# Reading a nanobody interface with an antirepressor domain

The surface this nanobody covers is a patch of strands and loops, where aromatic side chains lie among charged ones. It belongs to an antirepressor C-terminal domain-containing protein from a termite gut metagenome. All structures and outcomes here come from computation, and no affinity has been measured.

Target sequence: METGITLQQMDALKCAIGYRPYRVENGIHVSTRNWCGYRQEMPFWEDLVVKGYATKRLHRLFNETVYSLSESGIKYLENVLSVKIKIS

Starting nanobody: QVQLVESGGGLVQAGGSLRLSCAASGATIDNYVMTWFRQAPGKEREFVAAVNARGDRTTYLPSVKGRFTISRDNAKNTVYLQMSSLKPEDTAVYYCGGEPVFARRGGKYKDYWGQGTQVTVSS

Predicted starting complex, target first:
Amino acid sequence: METGITLQQMDALKCAIGYRPYRVENGIHVSTRNWCGYRQEMPFWEDLVVKGYATKRLHRLFNETVYSLSESGIKYLENVLSVKIKIS
Amino acid sequence: QVQLVESGGGLVQAGGSLRLSCAASGATIDNYVMTWFRQAPGKEREFVAAVNARGDRTTYLPSVKGRFTISRDNAKNTVYLQMSSLKPEDTAVYYCGGEPVFARRGGKYKDYWGQGTQVTVSS
């Protein structure tokens, strides 16, 4: 059995950092965000948290669960996409 | 450095309207929950309104619901508070605040506040 992540999870990681292939220059993607927020916990993000690729935080004012890539999640995405990711 | 500058306050008669603006610099507000608070002399700071980072959810102090509208314009890096049907009890200094939705590597969540703009509602 493969221990990797699903396509939905890969898309979520890319979305959280605003990944755009056309913005990669000299092997580097500069991201100005690292989050996705939802009105409830999302099983596919929760699995990423369990695997150590993401962290979560409850934003109490709106009862929203906010997910972000961990350092390990960023390195995982860098390896899969063959790019360096800088969170500015 | 993140800076928030409020404007649009002033003296207005009861029943009147004002639009407050909060201009941000040093960071884009699209990563922030944006909030308006107010503080009357001798009182604690009171939550007024907030808009989430996506811009699709808002919440309001019950006493201003239906009268005040918070909005954000990420392209202008600005948050607004449209106030209508103003009452003397709305008199206060109004502050804009920002709460980041994520922390940078090794960083802390830090809330930012403006200097405030005075709103005075006369009878």

Residues are numbered sequentially along each chain, without an antibody numbering scheme. Every mutation is in the binder, whose variable loops are CDR1, CDR2 and CDR3. Each mutant is built on and compared with the reference, the best design so far.

## 1. Positions 50 and 105

How does a mutant with isoleucine in place of Ala50 and valine in place of Arg105 compare with the reference?

It probably underperforms by a wide margin, and the model cannot place it reliably on the target. In the reference, Ala50 in CDR2 rests against target Leu61 and Phe62, while Arg105 in CDR3 makes no lasting contact. Crowding by isoleucine is plausible, although either mutation could be responsible.

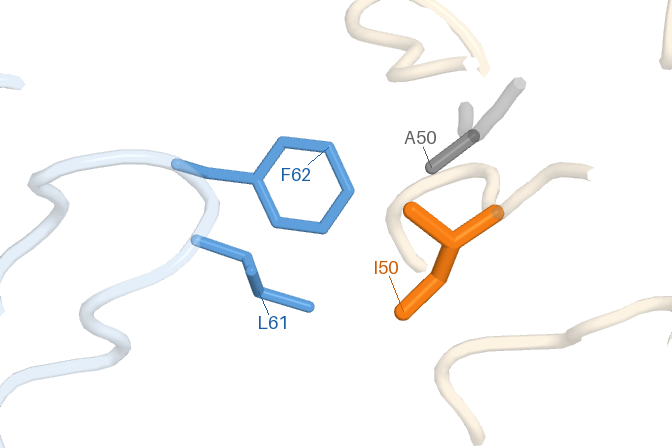
Isoleucine in place of Ala50 near target Leu61 and Phe62, with the old side chain gray, the new one orange and target residues blue. Only one of the repeated predictions is pictured each time, with dashes for its possible hydrogen bonds; only those that persist from model to model count as bonds in the text.

## 2. Positions 53 and 109

Should leucine in place of Ala53 and isoleucine in place of Tyr109 change binding?

No, predicted binding is about the same, so the reference stays. Leu53 in CDR2 still touches target Trp35 and also reaches Val66, while Ile109 in CDR3 remains against target Arg57. CDR1 gains contacts with target Thr32, but other interactions disappear, including the salt bridge from binder Arg57 to target Glu64. Gains and losses may cancel.

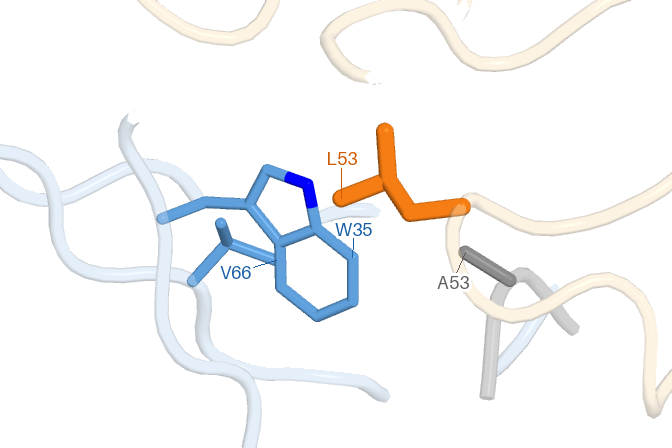
Leucine in place of Ala53, with target Trp35 and Val66.

## 3. Positions 30 and 99

What do asparagine in place of Asp30 and threonine in place of Glu99 do to the bound state?

The modelled bound state is destabilised. Position 30 in CDR1 only grazes target Trp35 either way. Glu99 in CDR3 forms a salt bridge with target Arg57 and a hydrogen bond with His59, whereas Thr99 holds on to neither. The backbone hydrogen bond from binder Pro100 to target Arg57 also goes. These combined losses are the likelier cause.

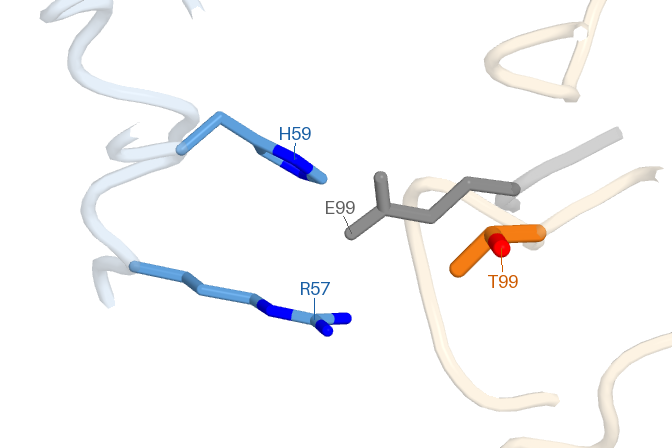
Threonine in place of Glu99, with target Arg57 and His59.

## 4. Positions 100 and 101

What is the binding outcome of histidine in place of Pro100 and alanine in place of Val101?

Predicted binding is severely impaired, with no trustworthy bound arrangement. In the reference, these CDR3 residues provide a backbone hydrogen bond to target Arg57 and a nonpolar contact with Trp35. A bulkier residue at 100 might disturb the loop, and alanine might leave a gap, but the effects cannot be separated.

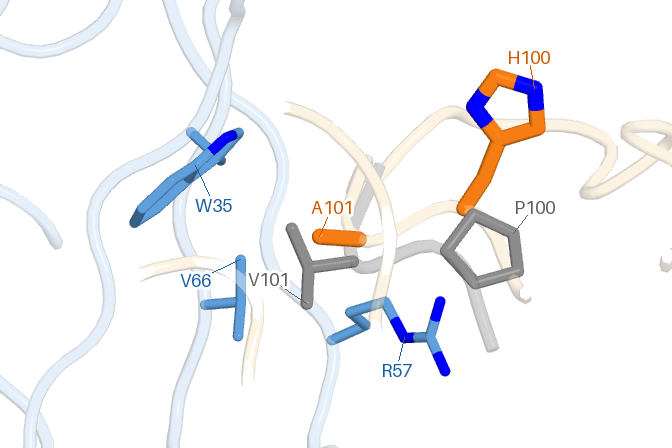
Histidine in place of Pro100 and alanine in place of Val101, with target Trp35, Arg57 and Val66.

## 5. Position 100

What happens to binding with alanine in place of Pro100?

It likely stays put, and the reference is unchanged. The backbone hydrogen bond to target Arg57 fades to a glancing contact, and binder Phe47 and Ala50 lose touch with target Leu61. Neither the proline ring nor that hydrogen bond seems essential by itself.

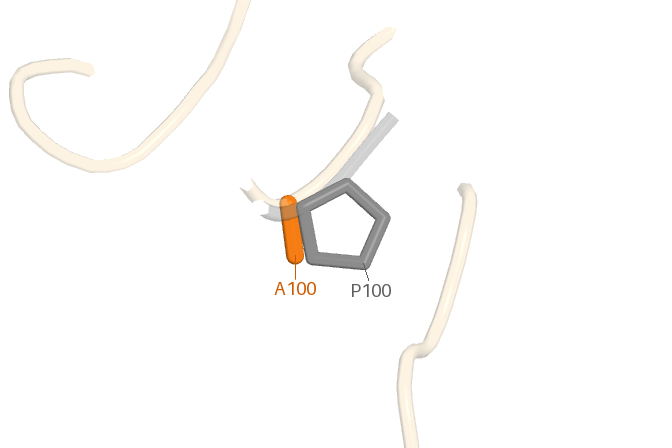
Alanine in place of Pro100, with no target residue near enough to be drawn.

## 6. Positions 54 and 102

Do methionine in place of Arg54 and tyrosine in place of Phe102 help or harm the interface?

Neither: binding likely holds, and the reference stays. Met54 in CDR2 keeps the contact with target Trp35 but gives up a hydrogen bond to the Gly37 backbone and a salt bridge with Glu64. It also removes a positive charge near target Arg39, which may compensate. Tyr102 in CDR3 covers target Arg33, Asn34 and Trp35, as phenylalanine does.

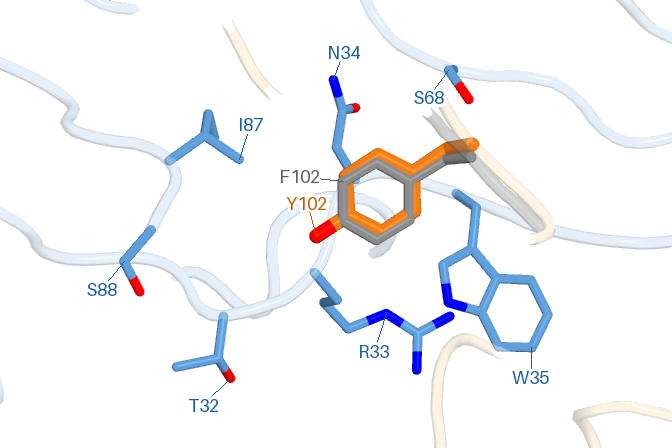
Tyrosine in place of Phe102, with target residues including Arg33, Asn34 and Trp35.

## 7. Position 101

How does leucine in place of Val101 fare against the reference?

It probably matches the reference and is not kept. Leucine still lies against target Trp35 and extends to Val66, while framework residue Phe47 loses contact with target Leu61. The site appears to accept a slightly larger aliphatic side chain without rewarding it.

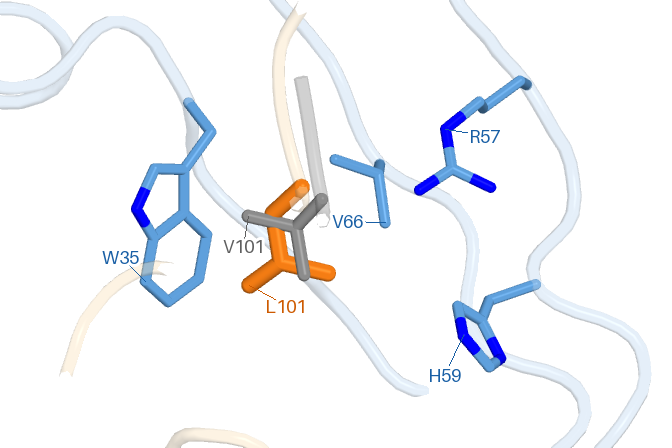
Leucine in place of Val101, with target Trp35, Arg57, His59 and Val66.

## 8. Position 33

Should isoleucine in place of Val33 alter binding?

No, it is expected to bind about as well, so valine stays. Both branched side chains sit against target His59 from CDR1. Binder Glu99 loses its hold on that histidine, yet the extra carbon is apparently tolerated.

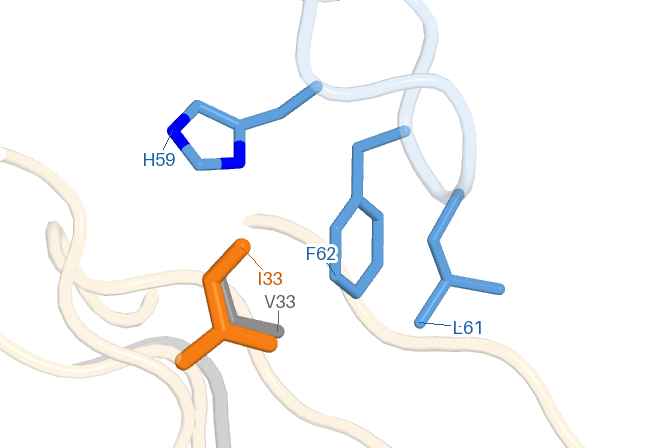
Isoleucine in place of Val33, with target His59, Leu61 and Phe62.

## 9. Positions 100 and 102

How is the bound state affected by tryptophan in place of Pro100 and tyrosine in place of Phe102?

It is predicted to be destabilised, and the binder's placement becomes uncertain. The original residues meet target Arg57 and the Arg33 to Trp35 loop, respectively. Since Tyr102 is tolerated in mutant 6, suspicion falls on tryptophan. Poor tolerance of bulk at 100 would fit the histidine and alanine results too, though neither large residue is tested alone.

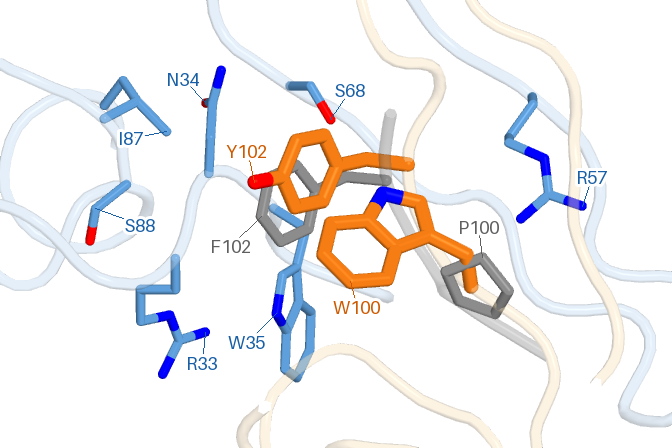
Tryptophan in place of Pro100 and tyrosine in place of Phe102, with target residues including Arg33, Trp35 and Arg57.

## 10. Position 33

What binding outcome follows from arginine in place of Val33?

Predicted binding is greatly impaired, and no dependable complex emerges. Valine and isoleucine both fit against target His59. Arginine is long and charged, and is probably hard to accommodate in that space.

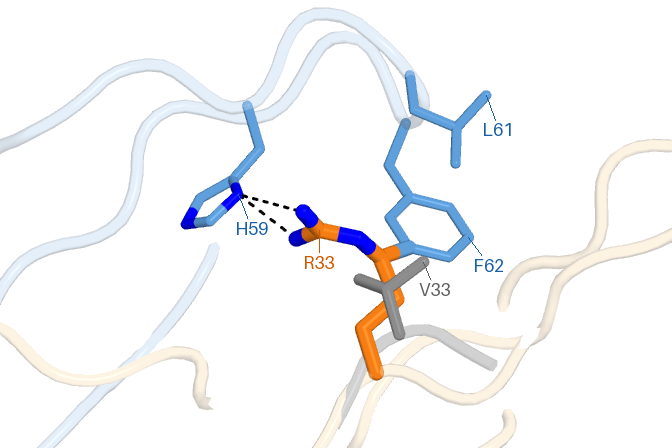
Arginine in place of Val33, with target His59, Leu61 and Phe62.

## 11. Positions 30 and 54

What happens to binding with glutamate in place of Asp30 and asparagine in place of Arg54?

It likely goes up, and this mutant becomes the reference. Asp30 only brushes target Trp35, but the longer glutamate forms a salt bridge with target Arg33. Asn54 gives up the Glu64 salt bridge and removes the like charge near target Arg39. Unlike methionine, it preserves the hydrogen bond to the Gly37 backbone as well as the Trp35 contact. Either mutation, or both, could supply the gain.

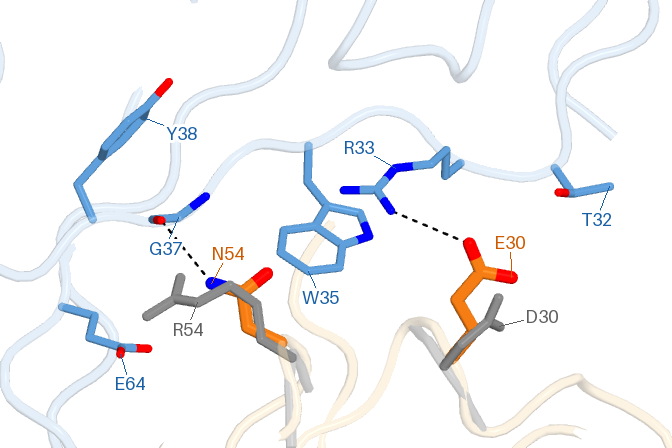
Glutamate in place of Asp30 and asparagine in place of Arg54, with target residues including Arg33, Trp35, Gly37 and Glu64.

## 12. Positions 30 and 104

Do serine in place of Glu30 and valine in place of Arg104 help or harm the interface?

Binding likely suffers. Short, neutral serine loses the salt bridge with target Arg33 and only skims Trp35. In CDR3, valine cannot reproduce the hydrogen bond from Arg104 to the backbone of target Ser88. Both losses may contribute.

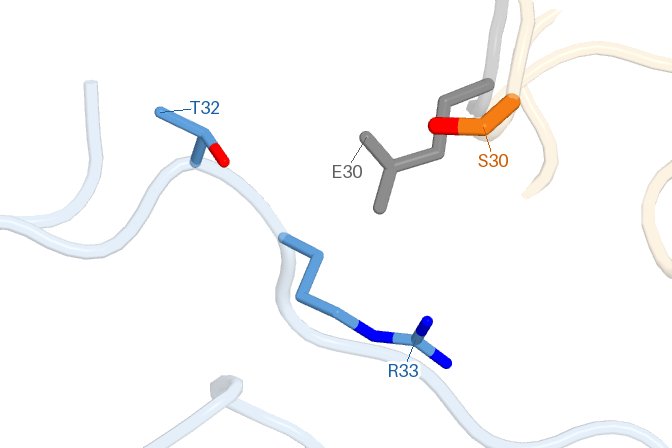
Serine in place of Glu30, with target Thr32 and Arg33.

## 13. Positions 53 and 102

How do leucine in place of Ala53 and tyrosine in place of Phe102 compare with the reference?

The mutant probably underperforms by a long way. Phe102 touches target Arg33, Asn34, Trp35 and Ile87 in this reference, but Tyr102 keeps only Asn34. Leu53 stays on target Trp35, while its neighbour Asn54 loses the hydrogen bond to target Gly37. Each mutation appears in an earlier neutral mutant, so their combination or the changed background may be the difficulty.

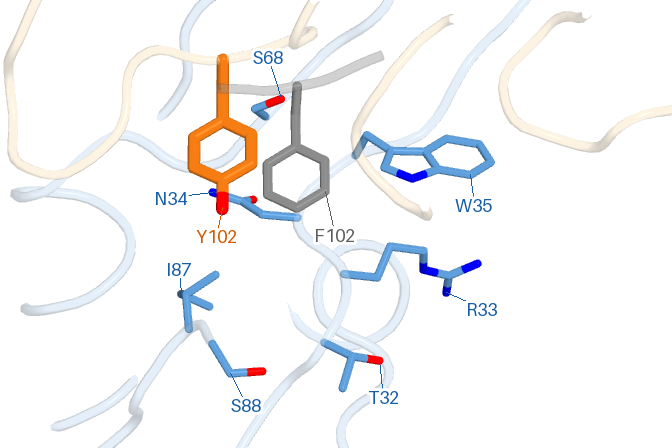
Tyrosine in place of Phe102, with target residues including Arg33, Asn34, Trp35 and Ile87.

## 14. Positions 53 and 109

Should isoleucine in place of Ala53 and threonine in place of Tyr109 change binding?

Yes, predicted binding is far worse. Ile53 still meets target Trp35, but little Thr109 scarcely reaches target Arg57. Binder Glu30 and Arg104 also lose their bonds to target Arg33 and Ser88. Such scattered losses suggest a shifted fit, without showing which mutation causes it.

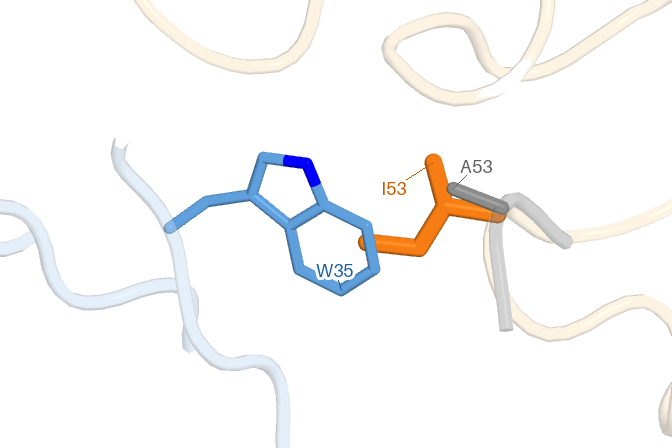
Isoleucine in place of Ala53, with target Trp35.

## 15. Positions 30 and 102

What do valine in place of Glu30 and serine in place of Phe102 do to the bound state?

The computed bound state is destabilised. Valine cannot form the salt bridge with target Arg33, and serine leaves only faint contacts where the ring covered the target's loop and Ile87. Binder Asn54, Arg104 and Tyr109 lose interactions too. Binder Val101 gains contacts with target Arg57 and Val66, apparently too little to compensate.

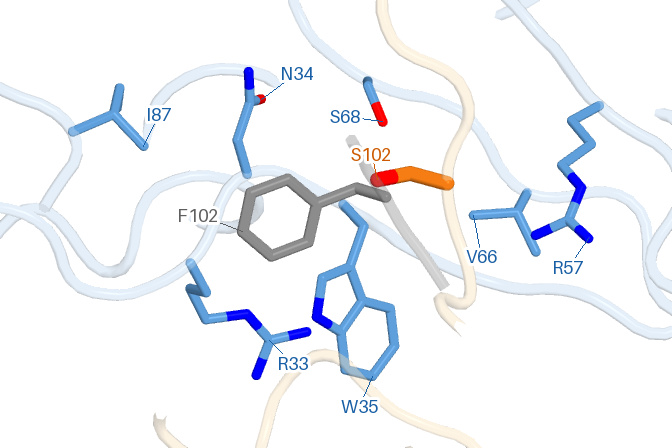
Serine in place of Phe102, with target residues including Arg33, Asn34, Trp35 and Ile87.

## 16. Positions 99 and 109

What is the binding outcome of serine in place of Glu99 and phenylalanine in place of Tyr109?

Predicted binding improves, and both mutations enter the reference. Ser99 gives up the salt bridge with target Arg57 but, unlike threonine earlier, keeps a hydrogen bond to His59. Phe109 lies against target Arg57 without tyrosine's hydroxyl. The salt bridge is therefore dispensable here, although the contacts do not explain the gain or assign it to either mutation.

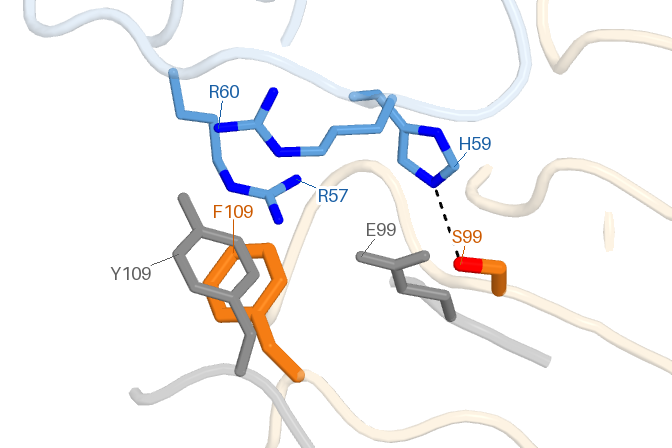
Serine in place of Glu99 and phenylalanine in place of Tyr109, with target Arg57, His59 and Arg60.

## 17. Position 102

What happens to binding with tryptophan in place of Phe102?

It likely goes up, and the mutant becomes the reference. Tryptophan retains the contacts with target Arg33, Asn34, Trp35 and Ile87 and adds Thr32, while binder Arg104 comes away from target Ser88. This mutation stands alone, so it earns the credit, plausibly because its broader ring covers more of the loop.

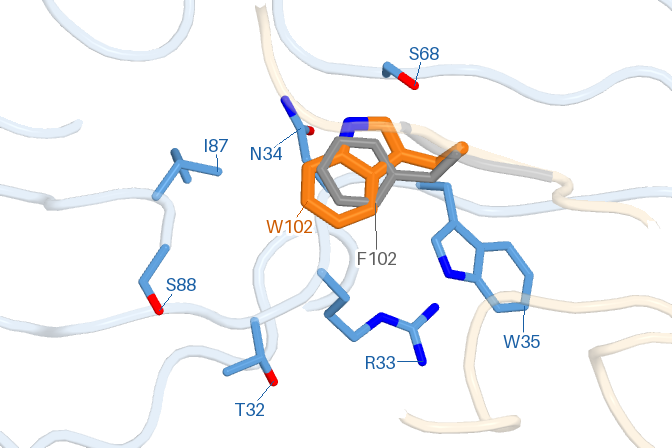
Tryptophan in place of Phe102, with target residues including Thr32, Arg33, Asn34, Trp35 and Ile87.

## What the target wants

Mutant 17 is the best design overall, carrying Glu30, Asn54, Ser99, Trp102 and Phe109. It is predicted to bind far better than the starting nanobody, with a confidently modelled interface.

Final nanobody: QVQLVESGGGLVQAGGSLRLSCAASGATIENYVMTWFRQAPGKEREFVAAVNANGDRTTYLPSVKGRFTISRDNAKNTVYLQMSSLKPEDTAVYYCGGSPVWARRGGKFKDYWGQGTQVTVSS

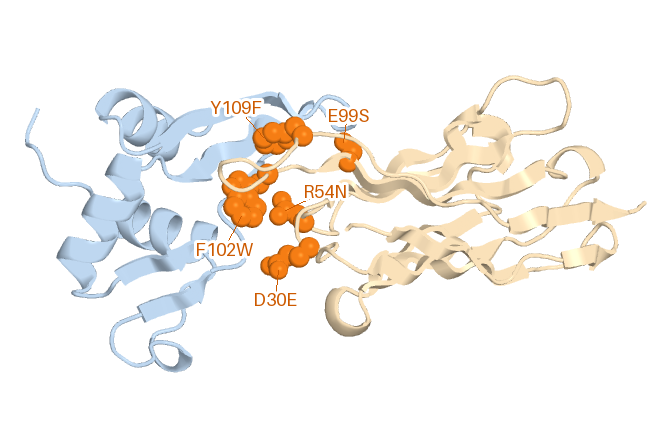
The final complex, with the target pale blue, the binder pale orange and side chains that differ from the start as orange spheres.

Around the target loop from Thr32 to Trp35, the predictions favor a broad aromatic ring at binder position 102, best filled by tryptophan, and an aliphatic residue at 101. They also favor Glu30, long enough to reach target Arg33, together with neutral Asn54, which bonds to the Gly37 backbone. Near target Arg57 and His59, they favor the pairing of a small hydrogen-bonding Ser99 with an aromatic Phe109, and accept valine or isoleucine at binder position 33.

CDR2 holds target Leu61, Phe62 and Glu64 through binder Ala50, Asn52, Arg57 and Thr59. Binder Asn31 bonds to target Thr32 and Trp35, and binder Arg105 now pairs with target Glu71. None of these binder residues is tested alone.

The clearest thing to avoid is arginine at binder position 33. On the weaker evidence of paired mutations, the predictions also discourage bulk at 50, 53 and 100, small side chains at 101, 102 and 109, threonine at 99, and giving up Glu30.